The target was a helix-turn-helix family protein from Bacillus.

Target sequence: MIFTLGQTLNELGITKNKLAVEAKIRHNTISDLVNGDASSIRMDTLQSIIDTLNVFATENGIDKVYGIKDVVKHEKDV

Starting antibody Fv, numbered sequentially along each chain: VH: QITLKESGPTLVKPTQTLTLTCTFSGFSEPLSEMNVSWIRQPPGKALEWLALIIRSGSTDNNPSLKSRLTVTKDTSKNQVVLTMTNMDPVDTATYYCARVKDGFTFDYWGQGTLVTVSS VL: DIQMTQSPSSLSTSVGDRVTITCRASQGISDDLAWYQQKPGKAPKLLIYEASKLQSGVASRFSGSGSGTDFTFTISSLQPEDVATYFCQQYYDFPLTFGQGTKLEIK

The two are predicted to dock like this:
């Protein structure tokens, strides 16, 4: 598993704290995902993150639909 | 082998517009995939964050300087350009460009260019 | 804006001594803090991120700790090449802000 949330936040130009506040998720949960320290993620947490990323994209005029791969993705060819 | 280099005038008169260019080389990723920031340091004083330009080209400027700053990215030339209007002697500083690491820290910096503002 | 206050403003100590520098944020910033080393006439070098994580290629004598508002940077055994100014940076919220720095000298 590769954690991609950090790159996604940089792409959007938003901080971990801004995501945590808007998604109503603990800062530590976001930090663990960004740093690759998470061993699991709840599906409702994942949905809230993705929904919030898409809100930011709309607000910043970014023409991209964010999905699961923008938080975490599978390594296929390892 | 990764290099960022600031270039531009070293002396500017008050009220003039400063244009600085940051040139990237040796990076394995293209500039189109990078976030870049401008940061300045007045002589003997703390660093001050000026602006961020993200991979899409959208910018976020320090509110204290927002209307004076423009940052653009020219990916074909591997360059990021800072334009700062209405220069004043208090803007005398060493100006740095830096690559933004995930989490908005700065892992590669240019060597800096001193810009002096005086008549 | 989040203000970063460092202590002490300068420090003079001996080779081999343990060095401790503190940084205090004007509000909680979780662990979104970095430490930089800046030698005279040079650009800053990132040493520590996420309050305690060592940047690649940085010597293990450098360490950081803390969370919330109070952070500590430590050099376990001072070396001659560690003479520099050290400063913290918060990245919890924009605008990104830096501490005023601590000038470290050898007696």
């Amino acid at each position: 598993m590769i954690f991609t949330l950090g790159q996604t936040l940089n792409e959007l130009g938003i901080t971990k704290n801004k995501l945590a506040v808007e998604a109503k998720i603990r800062h530590n949960t976001i930090s663990d995902l960004v740093n690759g320290d998470a061993s699991s993620i709840r599906m409702d947490t994942l949905q809230s993150i993705i929904d919030t990323l898409n809100v930011f994209a709309t607000e910043n005029g970014i023409d991209k639909v964010y999905g699961i791969k923008d938080v975490v993705k599978h390594e296929k060819d390892v | 082998q990764i290099t960022l280099k600031e270039s531009g005038p070293t002396l500017v008169k008050p009220t003039q517009t400063l244009t600085l260019t940051c040139t990237f080389s040796g990076f394995s990723e293209p500039l189109s995939e990078m976030n870049v920031s401008w940061i300045r340091q007045p002589p003997g004083k703390a660093l001050e964050w000026l602006a961020l330009i993200i991979r899409s080209g959208s910018t976020d400027n320090n509110p204290s300087l927002k209307s004076r700053l423009t940052v653009t990215k020219d990916t074909s030339k591997n360059q990021v350009v800072l334009t700062m209007t209405n220069m004043d002697p208090v803007d005398t500083a060493t100006y740095y460009c830096a690559r933004v690491k995930d989490g908005f820290t700065f892992d590669y910096w240019g060597q800096g260019t001193l810009v002096t503002v005086s008549s | 804006d989040i203000q970063m206050t460092q202590s002490p403003s300068s420090l003079s100590t001996s080779v081999g001594d343990r060095v401790t520098i503190t940084c205090r944020a004007s509000q909680g910033i979780s662990d979104d803090l970095a430490w930089y080393q800046q030698k005279p006439g040079k650009a800053p070098k990132l040493l520590i991120y996420e309050a305690s994580k060592l940047q690649s290629g940085v010597a293990s004598r450098f360490s950081g700790s803390g969370s919330g508002t109070d952070f500590t940077f430590t050099i376990s055994s001072l070396q001659p090449e560690d003479v520099a100014t050290y400063f913290c940076q918060q990245y919890y919220d924009f605008p990104l802000t830096f501490g005023q720095g601590t000038k470290l000298e050898i007696k």

All structures and binding effects described here were predicted by computation, and none was measured.

## Round 1: VH Ile54 to Asp

VH Ile54, in CDR-H2, lay against target Leu12 and was changed to Asp. Predicted affinity fell sharply, so the starting design remained the template, the best design so far. The variant could not be placed reliably, but a carboxylate probably suited this nonpolar contact poorly.

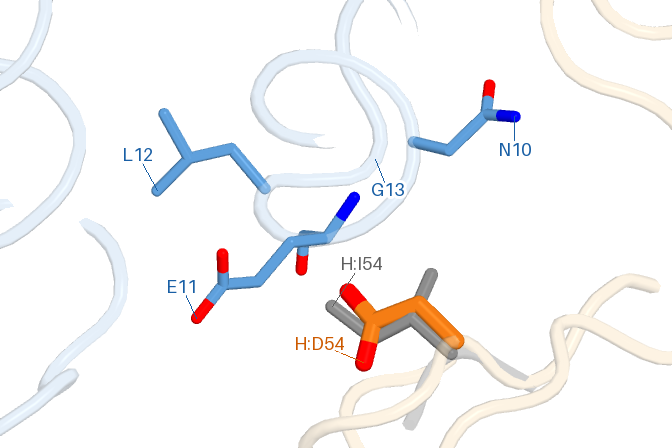
VH Ile54 to Asp, overlaid on the template's pose, with the old side chain gray, the new one orange and target Asn10 through Gly13 blue. Dashes in these pictures mark polar contacts in a single prediction; a bond that most other predictions lack is treated as absent in the text.

## Round 2: VH Lys101 to Glu, VL Lys53 to Asn

VH Lys101 in CDR-H3 made a backbone hydrogen bond to target Asn10, and VL Lys53 in CDR-L2 formed a salt bridge with target Asp37. Replacing both was computed to be strongly unfavorable. No dependable binding geometry emerged. Losing the salt bridge may have contributed, though neither substitution was tested alone.

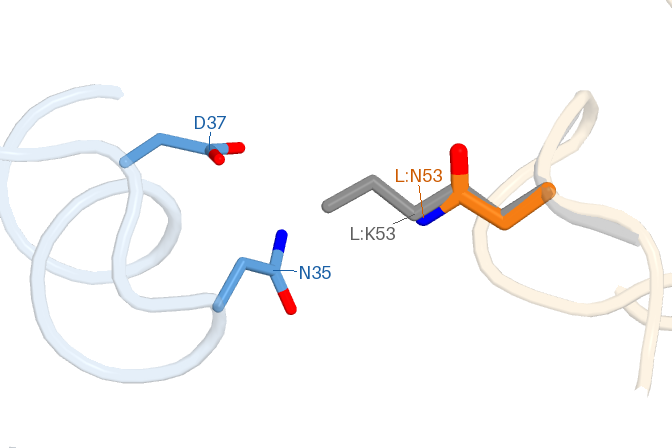
VL Lys53 to Asn, overlaid on the template's pose near target Asn35 and Asp37.

## Round 3: VH Asn35 to Gln

VH Asn35 in CDR-H1 touched target Asn10 and hydrogen-bonded to its backbone. Lengthening it to Gln was predicted to stabilize the complex, and this variant became the template.

Gln gave up the hydrogen bond but rested against both target Asn10 and Glu11. The broader packing apparently outweighed that loss and a new, potentially repulsive approach of VH Arg55 to target Lys64.

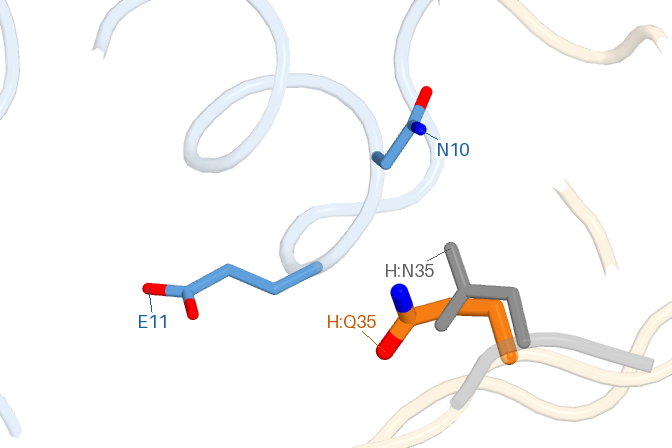
VH Asn35 to Gln beside target Asn10 and Glu11.

## Round 4: VH Ile54 to Gln, VH Phe104 to Thr

VH Ile54 now contacted target Glu11 and Leu12, while VH Phe104 in CDR-H3 covered target Asn10 and the loop from Gly13 to Thr15. With polar residues at both positions, the design ranked far lower. Its placement was uncertain, plausibly because two hydrophobic packing surfaces were removed together.

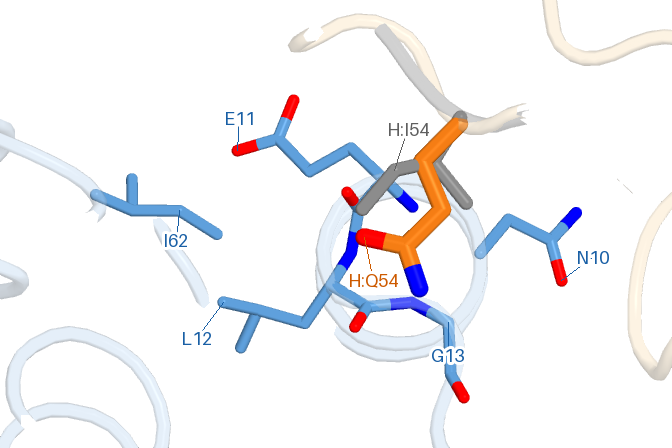
VH Ile54 to Gln, overlaid on the template's pose near target Glu11, Leu12 and Ile62.

## Round 5: VL Asp31 to Asn

VL Asp31 in CDR-L1 only grazed target Lys16, His27 and Ser31. Predicted affinity fell when it became the neutral Asn. The new contacts could not be assigned with confidence, and the faint old ones did not explain the loss.

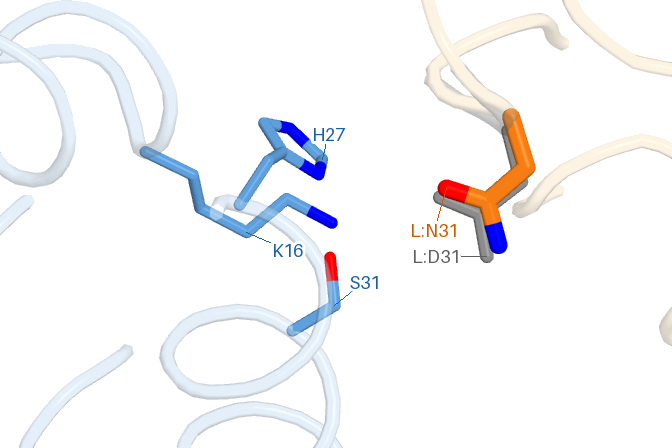
VL Asp31 to Asn with target Lys16, His27 and Ser31.

## Round 6: VH Gly103 to Arg, VL Phe94 to Thr

The backbone of VH Gly103 in CDR-H3 hydrogen-bonded to target Asn10, and VL Phe94 in CDR-L3 leaned on target Thr15. The paired substitutions were predicted to destabilize the complex severely, leaving no trustworthy pose. Arg may have crowded a close backbone contact, or Thr may have been too small to replace the ring.

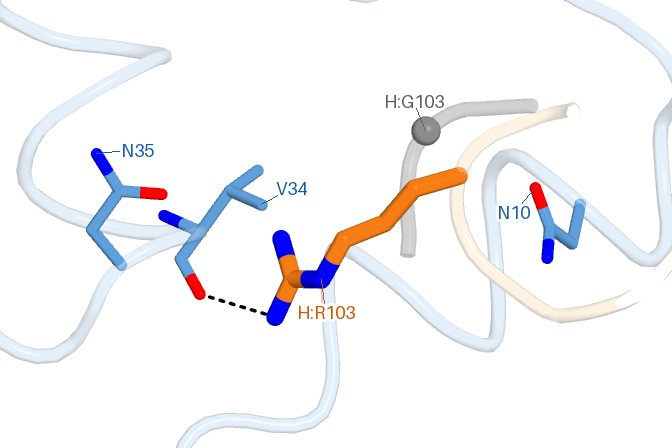
VH Gly103 to Arg with target Asn10, Val34 and Asn35.

## Round 7: VH Asp102 to Tyr, VH Phe104 to Leu

Within CDR-H3, VH Asp102 only brushed target Asn10, whereas VH Phe104 lay across that residue and the nearby loop. Predicted affinity dropped steeply with the two substitutions. The binding mode was unresolved, so the bulk of Tyr and the loss of the flat Phe ring both remained possible causes.

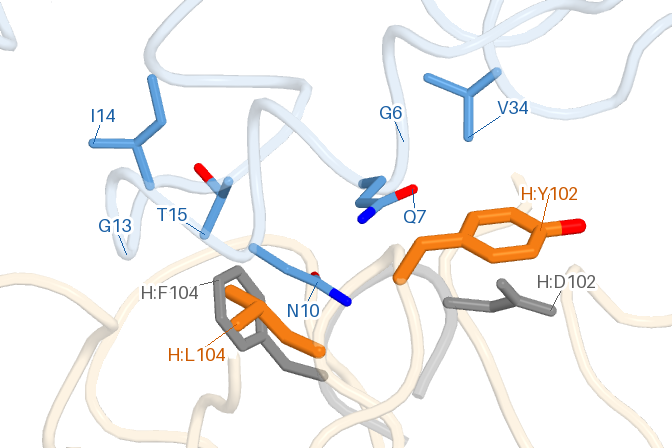
VH Asp102 to Tyr and VH Phe104 to Leu near target Asn10, Gly13, Ile14 and Thr15.

## Round 8: VL Ser30 to Gln

VL Ser30 in CDR-L1 sat against target His27 and hydrogen-bonded to it. The Gln variant ranked lower than the template. It kept the packing but lost the hydrogen bond, suggesting that the short hydroxyl side chain matched the distance better.

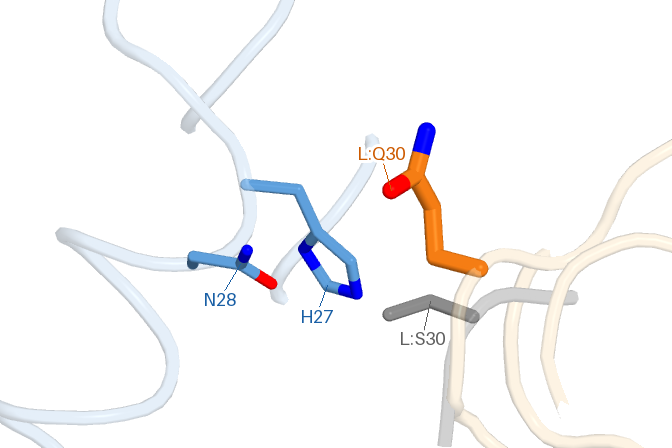
VL Ser30 to Gln beside target His27 and Asn28.

## Round 9: VH Ile54 to Trp, VL Asp93 to Ser

VH Ile54 met target Glu11 and Leu12, and VL Asp93 in CDR-L3 hydrogen-bonded to target Asn17. Changing both was computed to be highly unfavorable. No convincing arrangement was found. Trp may have been too large for the space Ile filled, although its effect was not isolated.

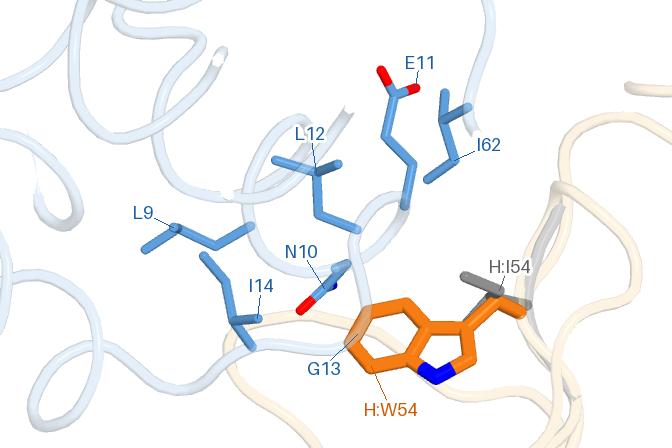
VH Ile54 to Trp, overlaid on the template's pose near target Leu9 through Ile14 and Ile62.

## Round 10: VH Lys101 to Phe, VL Phe94 to Leu

In this template VH Lys101 made only glancing contact with target Asn10, while VL Phe94 rested on target Thr15. The double variant ranked far lower, and its contacts were uncertain. Either extra bulk in CDR-H3 or poorer packing on target Thr15 could have been responsible.

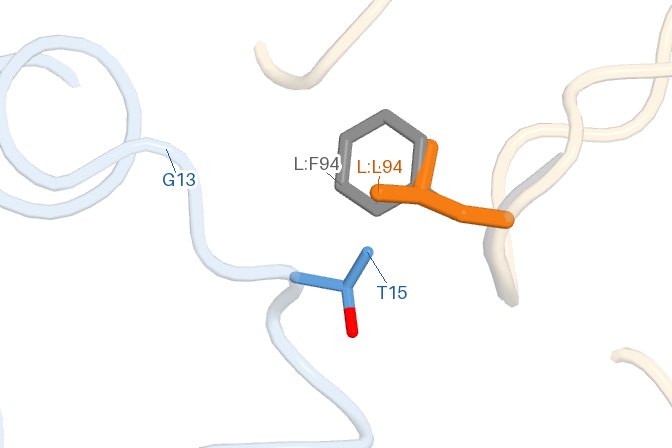
VL Phe94 to Leu, overlaid on the template's pose near target Gly13 and Thr15.

## Round 11: VH Lys101 to Ser, VL Asp31 to Ser

Both old residues made marginal contacts, VH Lys101 with target Asn10 and VL Asp31 with target Lys16, His27 and Ser31. Predicted affinity rose, and both serines entered the template.

VH Ser101 made a backbone hydrogen bond to target Asn10, while VL Ser31 had no persistent contact. A small side chain may have let CDR-H3 settle against the target, but the gain could be assigned only to the pair.

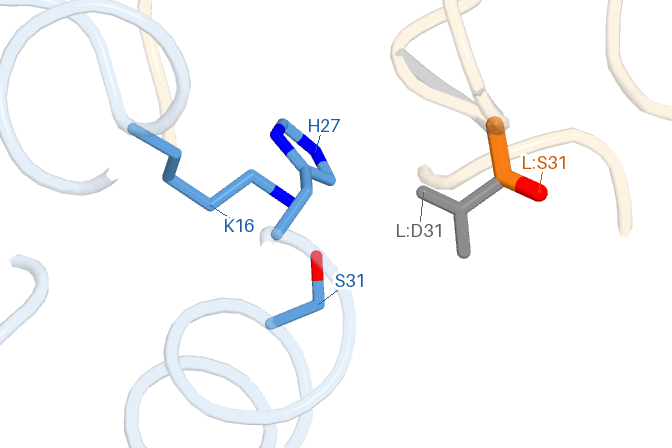
VL Asp31 to Ser with target Lys16, His27 and Ser31.

## Round 12: VL Tyr92 to His

VL Tyr92 in CDR-L3 packed against target Asn17 and His27, hydrogen-bonded to the former, and made a backbone hydrogen bond to target Thr15. His was predicted to destabilize the complex greatly. The variant had no reliable pose; its smaller ring probably could not span the same contacts.

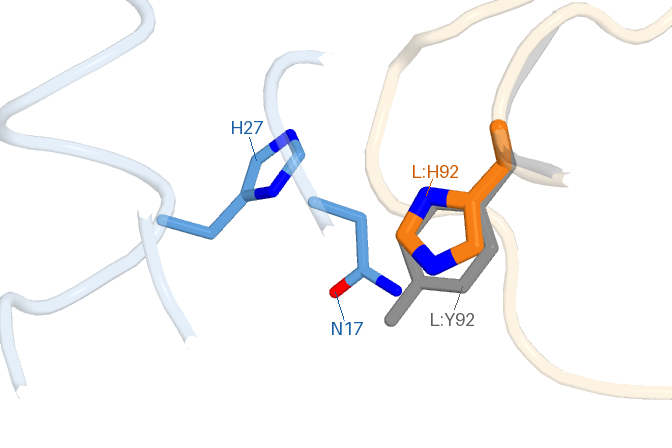
VL Tyr92 to His, overlaid on the template's pose near target Asn17 and His27.

## Round 13: VH Ser56 to Asp

VH Ser56 in CDR-H2 lightly touched target Ile62. With Asp there, predicted affinity fell a long way, and the docking became uncertain. A negative charge was likely ill suited to a site near the target's nonpolar Ile62 and acidic Glu11.

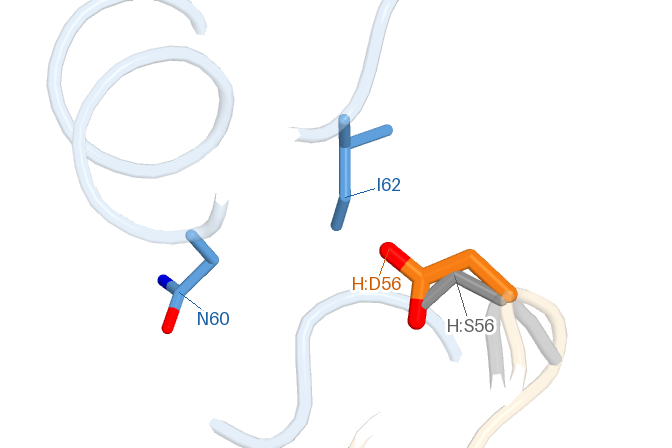
VH Ser56 to Asp, overlaid on the template's pose near target Asn60 and Ile62.

## Round 14: VH Gln35 to Asp, VL Phe94 to Lys

VH Gln35 lay against target Asn10 and Glu11, and VL Phe94 against target Thr15. Introducing charges at both positions was computed to be very unfavorable. No clear interface resulted. Asp may have repelled target Glu11, and Lys may have packed less well than the ring.

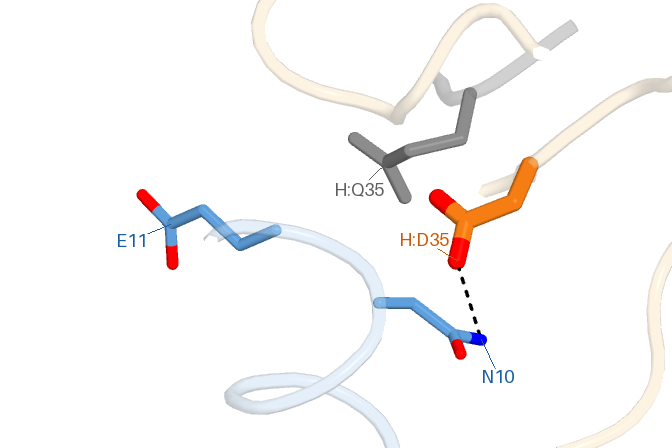
VH Gln35 to Asp beside target Asn10 and Glu11.

## Round 15: VH Ser56 to Tyr, VL Asp93 to Arg

VH Ser56 scarcely reached target Ile62, and VL Asp93 hydrogen-bonded to target Asn17. The variant ranked higher, and both substitutions were kept.

VH Tyr56 hydrogen-bonded to target Glu11 and packed against it and target Ile62. VL Arg93 lacked the old hydrogen bond and only skimmed target Thr15 and Asn17. The ring and hydroxyl of Tyr plausibly suited its mixed nonpolar and acidic site, but the two contributions were not separated.

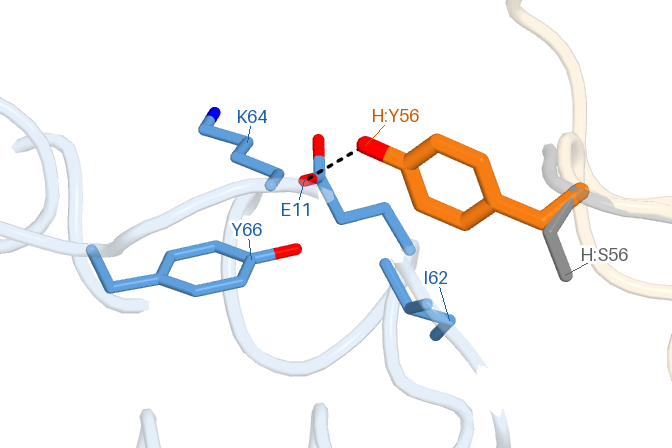
VH Ser56 to Tyr with target Glu11, Ile62, Lys64 and Tyr66.

## The resulting design

Round 15 gave the best design overall. It carried VH Asn35 to Gln, Ser56 to Tyr and Lys101 to Ser, with VL Asp31 to Ser and Asp93 to Arg. It ranked far higher than the start, and its interface was predicted with moderate confidence.

Final sequence: VH: QITLKESGPTLVKPTQTLTLTCTFSGFSEPLSEMQVSWIRQPPGKALEWLALIIRYGSTDNNPSLKSRLTVTKDTSKNQVVLTMTNMDPVDTATYYCARVSDGFTFDYWGQGTLVTVSS VL: DIQMTQSPSSLSTSVGDRVTITCRASQGISSDLAWYQQKPGKAPKLLIYEASKLQSGVASRFSGSGSGTDFTFTISSLQPEDVATYFCQQYYRFPLTFGQGTKLEIK

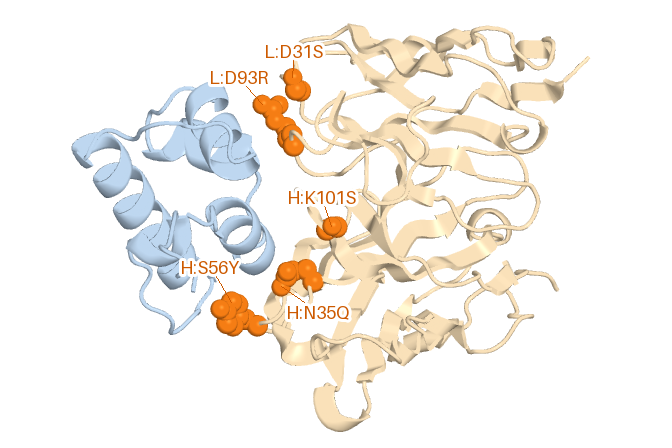
The final complex, with the target pale blue, the binder pale orange and side chains differing from the start as orange spheres.

## What the predictions favored

Around target Asn10 through Thr15, the predictions favored close packing by Gln at VH 35, Ile at VH 54, and aromatic rings at VH 56, VH 104 and VL 94. Small residues at VH 101 and 103 supplied backbone hydrogen bonds to target Asn10, and VH Arg55 paired with target Glu11.

The remaining modelled contacts were largely polar. VL Ser30 and Tyr92 both met target His27, and each ranked above its replacement. VL Asp32 and Glu50, never varied, paired with target Lys16, as VL Lys53 did with target Asp37.

The clearest things to avoid were Asp at VH 54 or 56 and His at VL 92, followed by Gln at VL 30 and Asn at VL 31. Every variant that replaced VH Gly103, VH Phe104, VL Lys53 or VL Phe94 also ranked far lower, though always with a second substitution present.